The target is a GCN5-related N-acetyltransferase from Exiguobacterium.

Target sequence: MEIRIIQAPEVISLRHEVLRPNQPIEMCTYPDDQREGTFHLGGIKDGHIVAVGTFIQRSHETYPELTYQLRGMATSPAVRGEGYGKALLEEARNRLKAQGADGWWCNARLVAVPFYERLGLTVASESFEIEGIGPHHIMVDRF

Starting nanobody, numbered sequentially rather than by an antibody scheme: DVQLQASGGGSVQAGGSLRLSCVASQNIDTIFTMGWYRQVPGSQRERVALIYKDKASYAGSVEGRFTISRDNAKNSIYLQMNNLKPEDSAVYYCRANKFRFYWGQGTQVTVSS

This is the structural model for those sequences.
């Protein structure tokens, strides 16, 4: 199973298909995609990107040790259950540890909480609403 | 690149206090998380205390005894270490996060029983 660094334009298609299918594709570009310190990971199957995730160097305002934010985590339905999401986050963990990071965080959609929990992330907040998207929890991975 | 100058280490008896300082080469308002790590020979560096804006995070072993602070005017962070114990003996390193991690030179803290 191949996971590698990909470029910012390469994450857009899966973000649109999986995370924001009913919005213009322009809404799938994040301001921080080109920010210094940001990196993007892609899961590759048969030469095609089937999973994506973006790691932005952004310290959490409450938890200073969490210096990276995950955004735009998406796995193609065509490979659901094949472990690409898990492999992507394990690669991210290894890379962040090697860089000296102490952990990372995300605003997880409520429905994604069980997936992140199986990977060892923990809930770090009560539920909160993100307007236009729905209920979320802060989830964290501390090394 | 961010350059960091750490100072304030020394020897003290158990129960004593020390204050570490770390001066950054840039305005610390432009730096993300800063803080202190420590290392005993043969072990990995361990997190001691980190600060971002007005929020601090501490390792459990030092919480209540150590206080991290920042002074933007002096481009500095400080670690006030009170009620020091022999197990606090280590080389202490300042670290700054600005799109990557930058390390200062270590300063030795030695606590005798």
């Amino acid at each position: 199973m191949e996971i590698r660094i990909i470029q910012a334009p390469e994450v857009i298609s899966l973000r649109h298909e999986v995370l924001r299918p009913n919005q213009p594709i322009e809404m799938c570009t994040y301001p921080d995609d080109q920010r210094e310190g940001t990196f993007h990971l892609g899961g590759i199957k048969d030469g095609h990107i089937v999973a994506v995730g973006t790691f932005i160097q952004r310290s959490h305002e409450t938890y200073p040790e969490l210096t990276y934010q995950l955004r735009g985590m998406a796995t193609s339905p065509a490979v659901r259950g094949e472990g690409y999401g898990k492999a992507l986050l394990e690669e991210a963990r290894n890379r962040l540890k090697a860089q000296g990071a102490d952990g990372w965080w995300c605003n997880a959609r409520l429905v994604a909480v069980p997936f992140y929990e199986r990977l060892g992330l923990t809930v770090a907040s009560e539920s909160f609403e993100i307007e236009g998207i729905g209920p979320h929890h802060i989830m964290v991975d501390r090394f | 690149d961010v350059q960091l100058q750490a100072s304030g280490g020394g020897s003290v008896q158990a129960g004593g206090s020390l204050r570490l300082s770390c001066v950054a080469s840039q305005n610390i308002d432009t730096i993300f998380t800063m803080g202190w790590y420590r290392q005993v020979p043969g072990s990995q560096r361990e997190r001691v205390a980190l600060i971002y804006k007005d929020k601090a995070s501490y390792a459990g072993s030092v919480e209540g005894r150590f206080t991290i602070s920042r002074d933007n005017a002096k481009n500095s962070i400080y670690l006030q270490m009170n009620n020091l114990k022999p197990e606090d003996s280590a080389v202490y390193y300042c670290r700054a996060n600005k799109f990557r991690f930058y390390w200062g030179q270590g300063t030795q803290v030695t606590v005798s029983s």

All structures and changes in binding described here are computed predictions, not measurements.

The first step, Y52H/F101M, sends computed binding sharply down. In the starting binder, Tyr52 in CDR2 lies against the target loop at Ser59, His60, Glu61 and Pro64, while Phe101 in CDR3 covers target Gln99, Gly100 and Ala101. The variant cannot be placed reliably on the target. A smaller ring and a flexible chain may cover these surfaces less well, but their effects can't be separated.

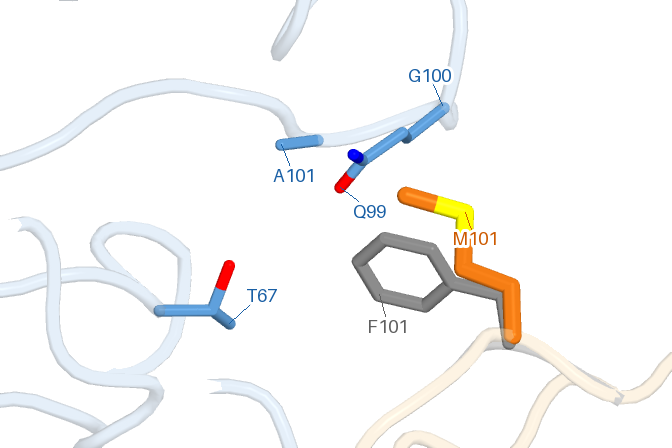
F101M overlaid on the earlier pose near Gln99, Gly100 and Ala101, with the old side chain gray, the new one orange and target residues blue. Each close-up shows one of several predicted models, with close polar atoms joined by dashes; only those that persist from model to model count as bonds in the text.

F32W/L50I is predicted to impair binding severely. The binder's Phe32 in CDR1 only grazes target Arg35, Gln57 and Ser59, whereas Leu50 in CDR2 rests on target Pro64 and Glu65. No dependable complex emerges, perhaps because of tryptophan's bulk or isoleucine's branching near the backbone.

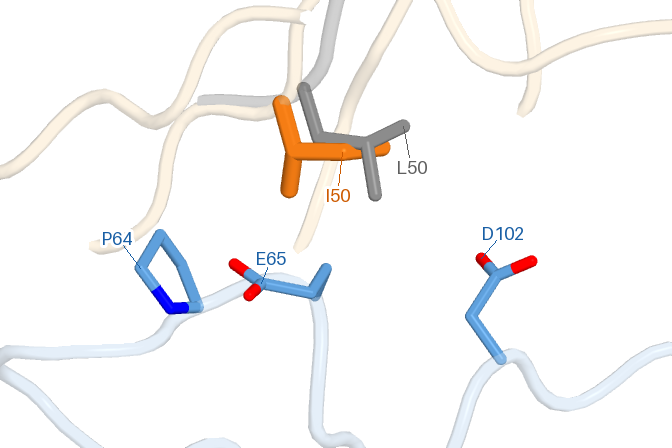
L50I beside target Pro64, Glu65 and Asp102.

With K98V/F101Y, the design scores far below the parent sequence. Binder Lys98 in CDR3 hardly reaches target Gln57, and tyrosine adds a hydroxyl to the ring covering target Gln99 to Ala101. The binding mode becomes uncertain, and either the lost charge or the added polar group could be responsible.

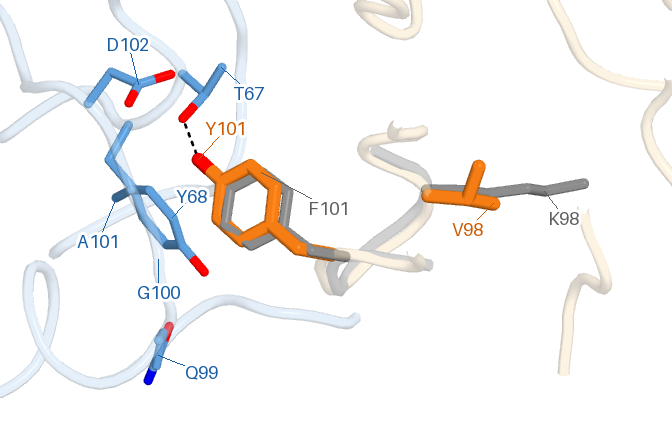
K98V/F101Y with target Gln99, Gly100, Ala101 and Asp102.

F99G on its own makes computed binding drop steeply. The binder's Phe99 in CDR3 leans on target Glu36 and hydrogen bonds to target Gln57 through its backbone. Glycine removes the ring and loosens the chain, which may be why the model finds no convincing fit in this background.

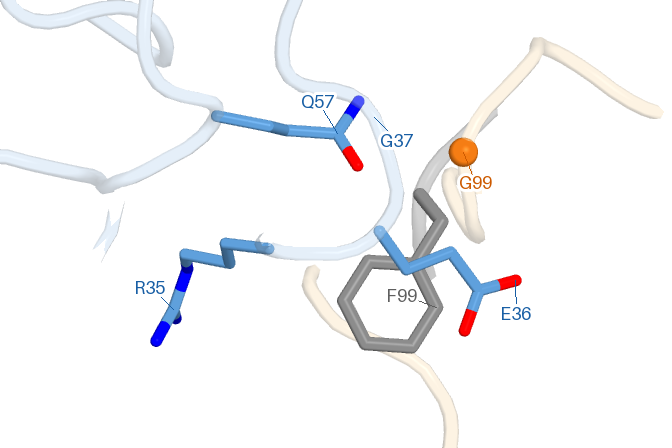
F99G near target Arg35, Glu36, Gly37 and Gln57.

Next, L50R/Y52R is predicted to impair binding heavily. Both binder positions sit against target Pro64, and with arginines there the pose is unresolved. Target Glu61 and Glu65 are close, but long, charged side chains are probably poor substitutes for nonpolar contact with a proline ring.

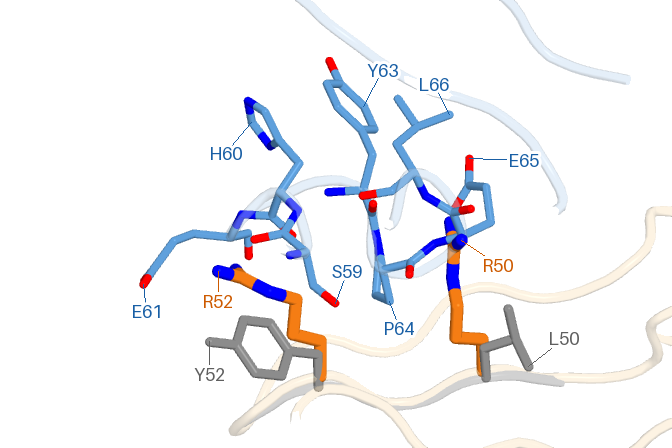
L50R/Y52R overlaid on the earlier pose along target Ser59 to Leu66.

F32L/I51V also scores far below the parent sequence. Binder Phe32 is only at the edge of the interface, and Ile51 in CDR2 just brushes target Pro64. Such light contacts don't explain why the variant loses a credible pose.

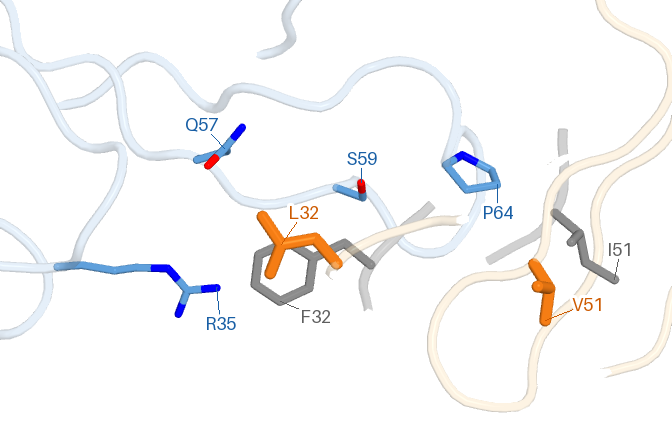
F32L/I51V with target Arg35, Gln57, Ser59 and Pro64.

With N97L, computed binding goes up. The binder's Asn97 in CDR3 hydrogen bonds to target Gln57, and leucine trades that bond for packing against Gln57 and Thr67. Polar residues have carbon surfaces too, and covering them may be worth more than a hydrogen bond that competes with water. Binder Phe32 also settles onto target Arg35, while framework Tyr37 loses its packing against target Asp102. N97L joins the parent sequence.

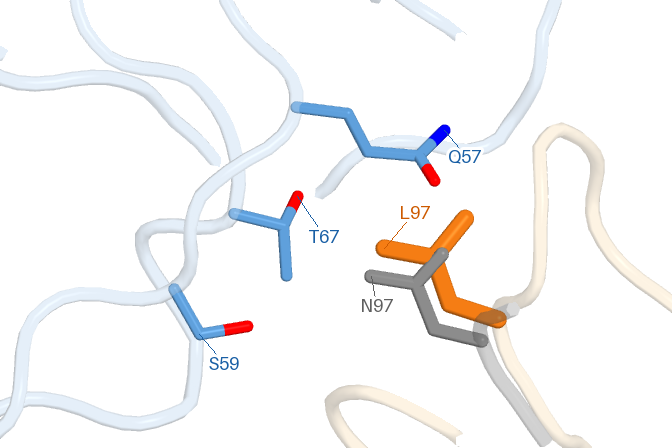
N97L beside target Gln57, Ser59 and Thr67.

L97I then brings computed binding down a long way. The binder's leucine fits against target Gln57 and Thr67, but its isomer yields no trustworthy complex. Since the two are about equally hydrophobic, shape is the likely issue: isoleucine branches one carbon closer to the backbone.

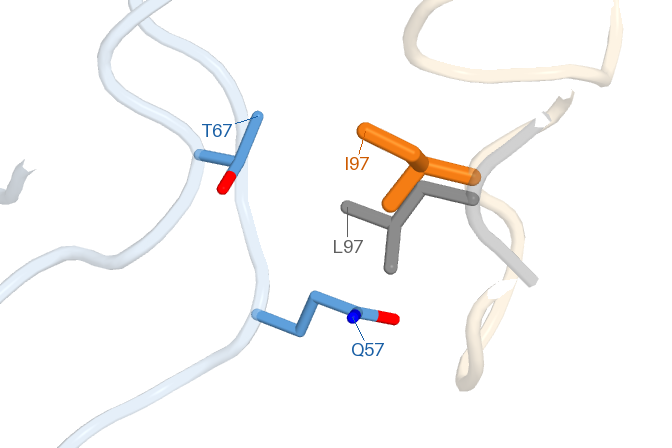
L97I beside target Gln57 and Thr67.

F32L, now tried alone, leaves predicted binding about level. The binder's leucine keeps the ring's contact with target Gln57 but gives up Arg35. Binder Thr33 loses its hold on target Pro64, Tyr37 regains packing on target Asp102, and framework Arg47 exchanges a salt bridge to Asp102 for contact with target Glu65. These shifts seem to cancel, and the swap is not kept.

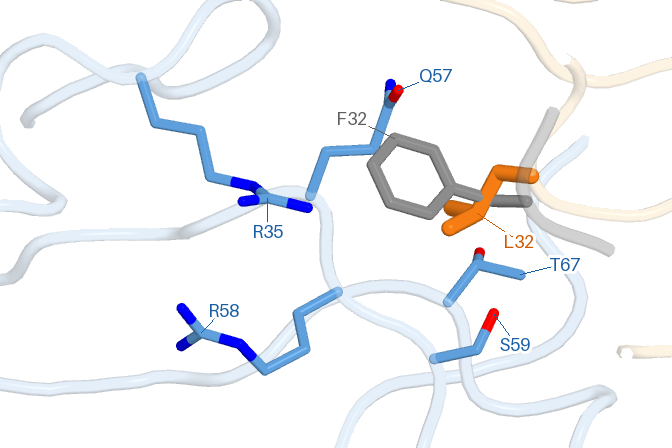
F32L near target Arg35, Gln57 and Ser59.

S57N is predicted to impair binding greatly. The binder's Ser57 in CDR2 touches target Pro64 and hydrogen bonds to Glu65. Asparagine can donate a similar bond, so the contacts offer little explanation for why this variant has no settled position.

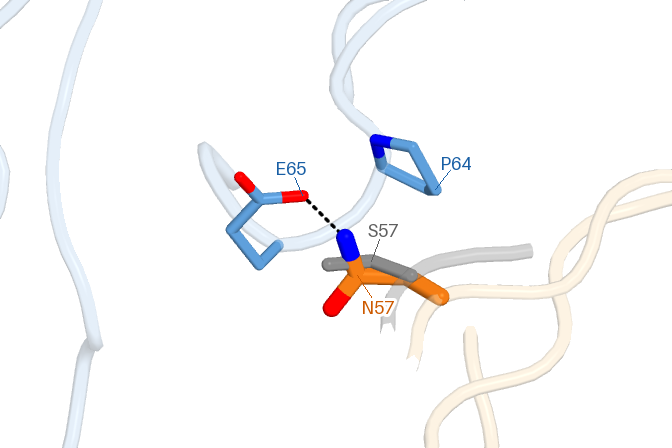
S57N beside target Pro64 and Glu65.

After T33E, the design scores far below the parent sequence. Binder Thr33 in CDR1 hydrogen bonds to target Ser59 and the backbone of Pro64, and also nestles against that proline. Glutamate is longer and cannot donate a hydrogen bond to a backbone carbonyl, a plausible reason why no reliable complex is found.

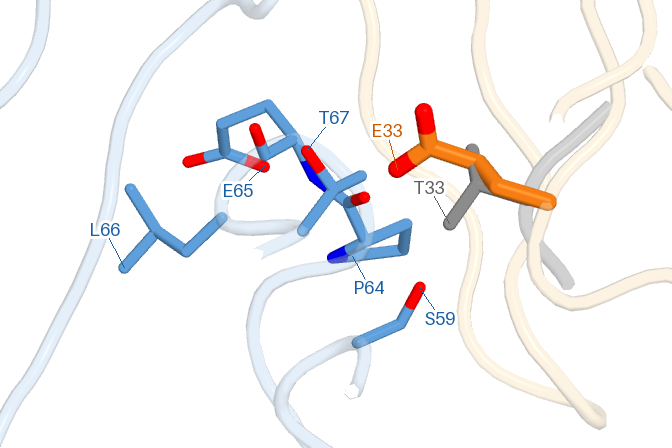
T33E overlaid on the earlier pose near target Ser59, Pro64 and Thr67.

D29N/F32T is predicted to improve binding. Binder position 29 in CDR1 has no lasting target contact before or after, and Thr32 gives up the ring's packing on target Arg35 and Gln57, merely skimming Ser59. The contacts don't account for the gain. Removing a negative charge or changing the loop's shape might help, but neither swap can be credited alone. Both are carried forward.

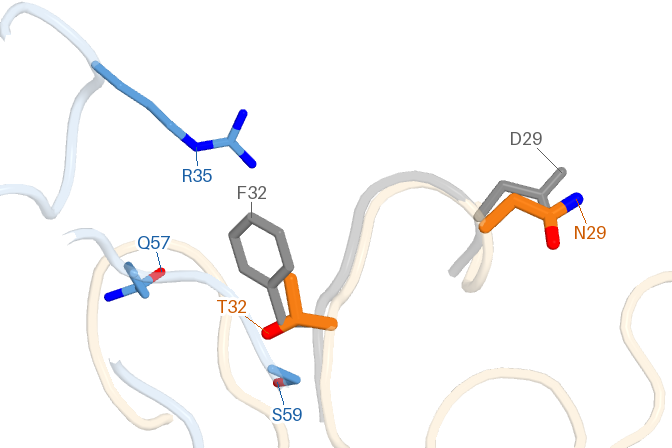
D29N/F32T with target Arg35, Gln57 and Ser59.

Computed binding falls sharply with K55R/F101S. Binder Lys55 in CDR2 lies on target Pro64, and serine is too small to replace the ring over target Gln99 to Ala101. The pose is again uncertain. Every swap of binder Phe101 has come with a large loss, which suggests the ring matters, though each had a companion swap.

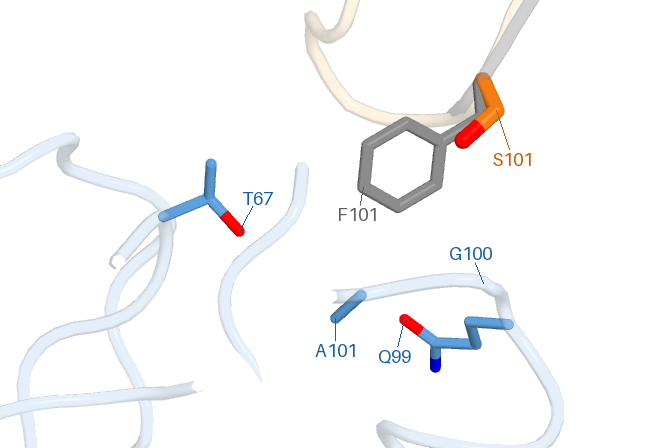
F101S overlaid on the earlier pose near target Gln99, Gly100 and Ala101.

F99G, retried on the current parent sequence, makes computed binding go up. The binder's backbone hydrogen bond to target Gln57 survives, and with the ring gone from target Glu36, binder Lys98 forms a salt bridge to that glutamate. The same swap was very costly before N97L and D29N/F32T, so those changes may let the loop tolerate glycine's flexibility. This time it is kept.

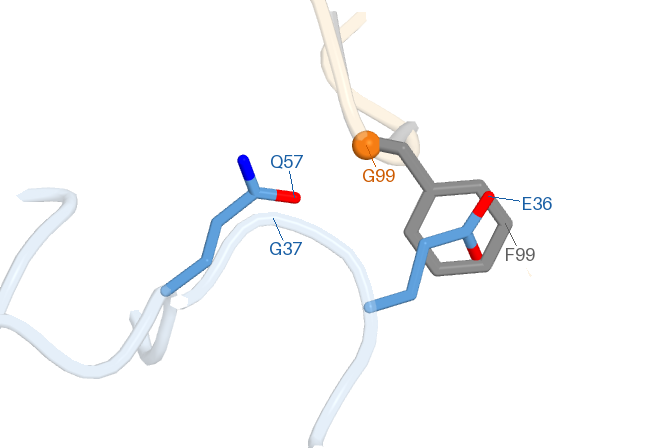
F99G near target Glu36, Gly37 and Gln57.

L97Y/G99Y scores far below the parent sequence. Binder Tyr97 packs against target Gln57, Thr67 and Tyr68 and hydrogen bonds to Gln57 and Tyr68, and Tyr52 picks up contact with target His60. Binder Tyr99 keeps the backbone bond and puts a ring back on target Glu36, while the Lys98 salt bridge disappears. That loss, or strain from two bulky rings, may outweigh the added contacts.

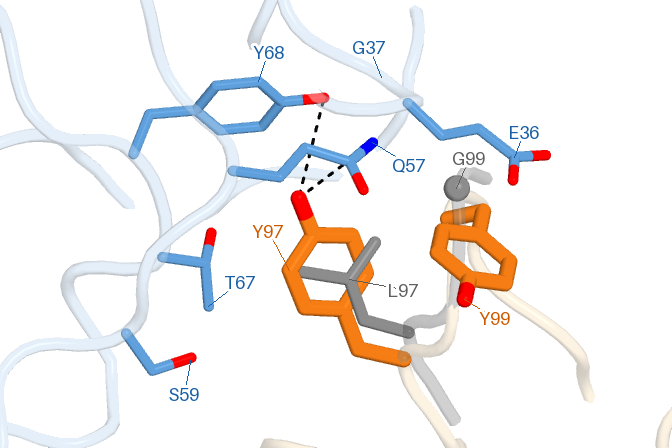
L97Y/G99Y with target Glu36, Gln57, Thr67 and Tyr68.

S57N, revisited in this background, leaves computed binding essentially unchanged. The binder's asparagine retains the contact with target Pro64 and the hydrogen bond to Glu65, and now packs against Glu65 too. However, binder Leu50 slips off Pro64, and Arg47 loses its salt bridge to target Asp102. Asparagine appears tolerated here without being an advantage, so serine stays.

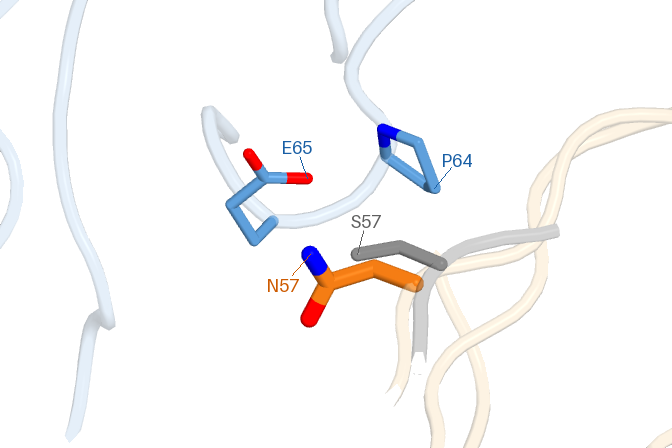
S57N beside target Pro64 and Glu65.

The best design carries D29N/F32T/N97L/F99G and scores far above the start in predicted binding, with a confidently modelled interface.

Final sequence: DVQLQASGGGSVQAGGSLRLSCVASQNINTITTMGWYRQVPGSQRERVALIYKDKASYAGSVEGRFTISRDNAKNSIYLQMNNLKPEDSAVYYCRALKGRFYWGQGTQVTVSS

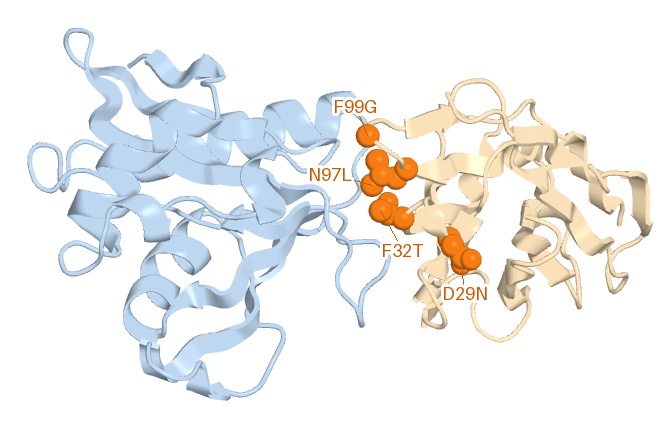
The final complex, with the target pale blue, the binder pale orange and the side chains of D29N/F32T/N97L/F99G as orange spheres.

Around the target's Pro64 loop, the predictions favor a small hydrogen-bonding threonine at binder position 33, packing from Leu50, Tyr52 and Lys55, and a short hydrogen-bond donor at 57 for target Glu65. At target Gly100 and Asp102, they retain polar anchors: binder Arg95 bonds to the Gly100 backbone, Arg95 and Arg47 form salt bridges to Asp102, and Tyr37 hydrogen bonds to it. Binder Phe101 covers the adjacent surface.

For target Gln57 and Thr67, they favor leucine at binder position 97. With that leucine and Asn29/Thr32 in place, they prefer glycine at 99, which keeps its backbone bond to Gln57 and seems to leave target Glu36 open to binder Lys98. They disfavor glutamate at binder position 33, isoleucine at 97, paired arginines at 50 and 52, and paired tyrosines at 97 and 99, and they suggest caution about replacing Phe101.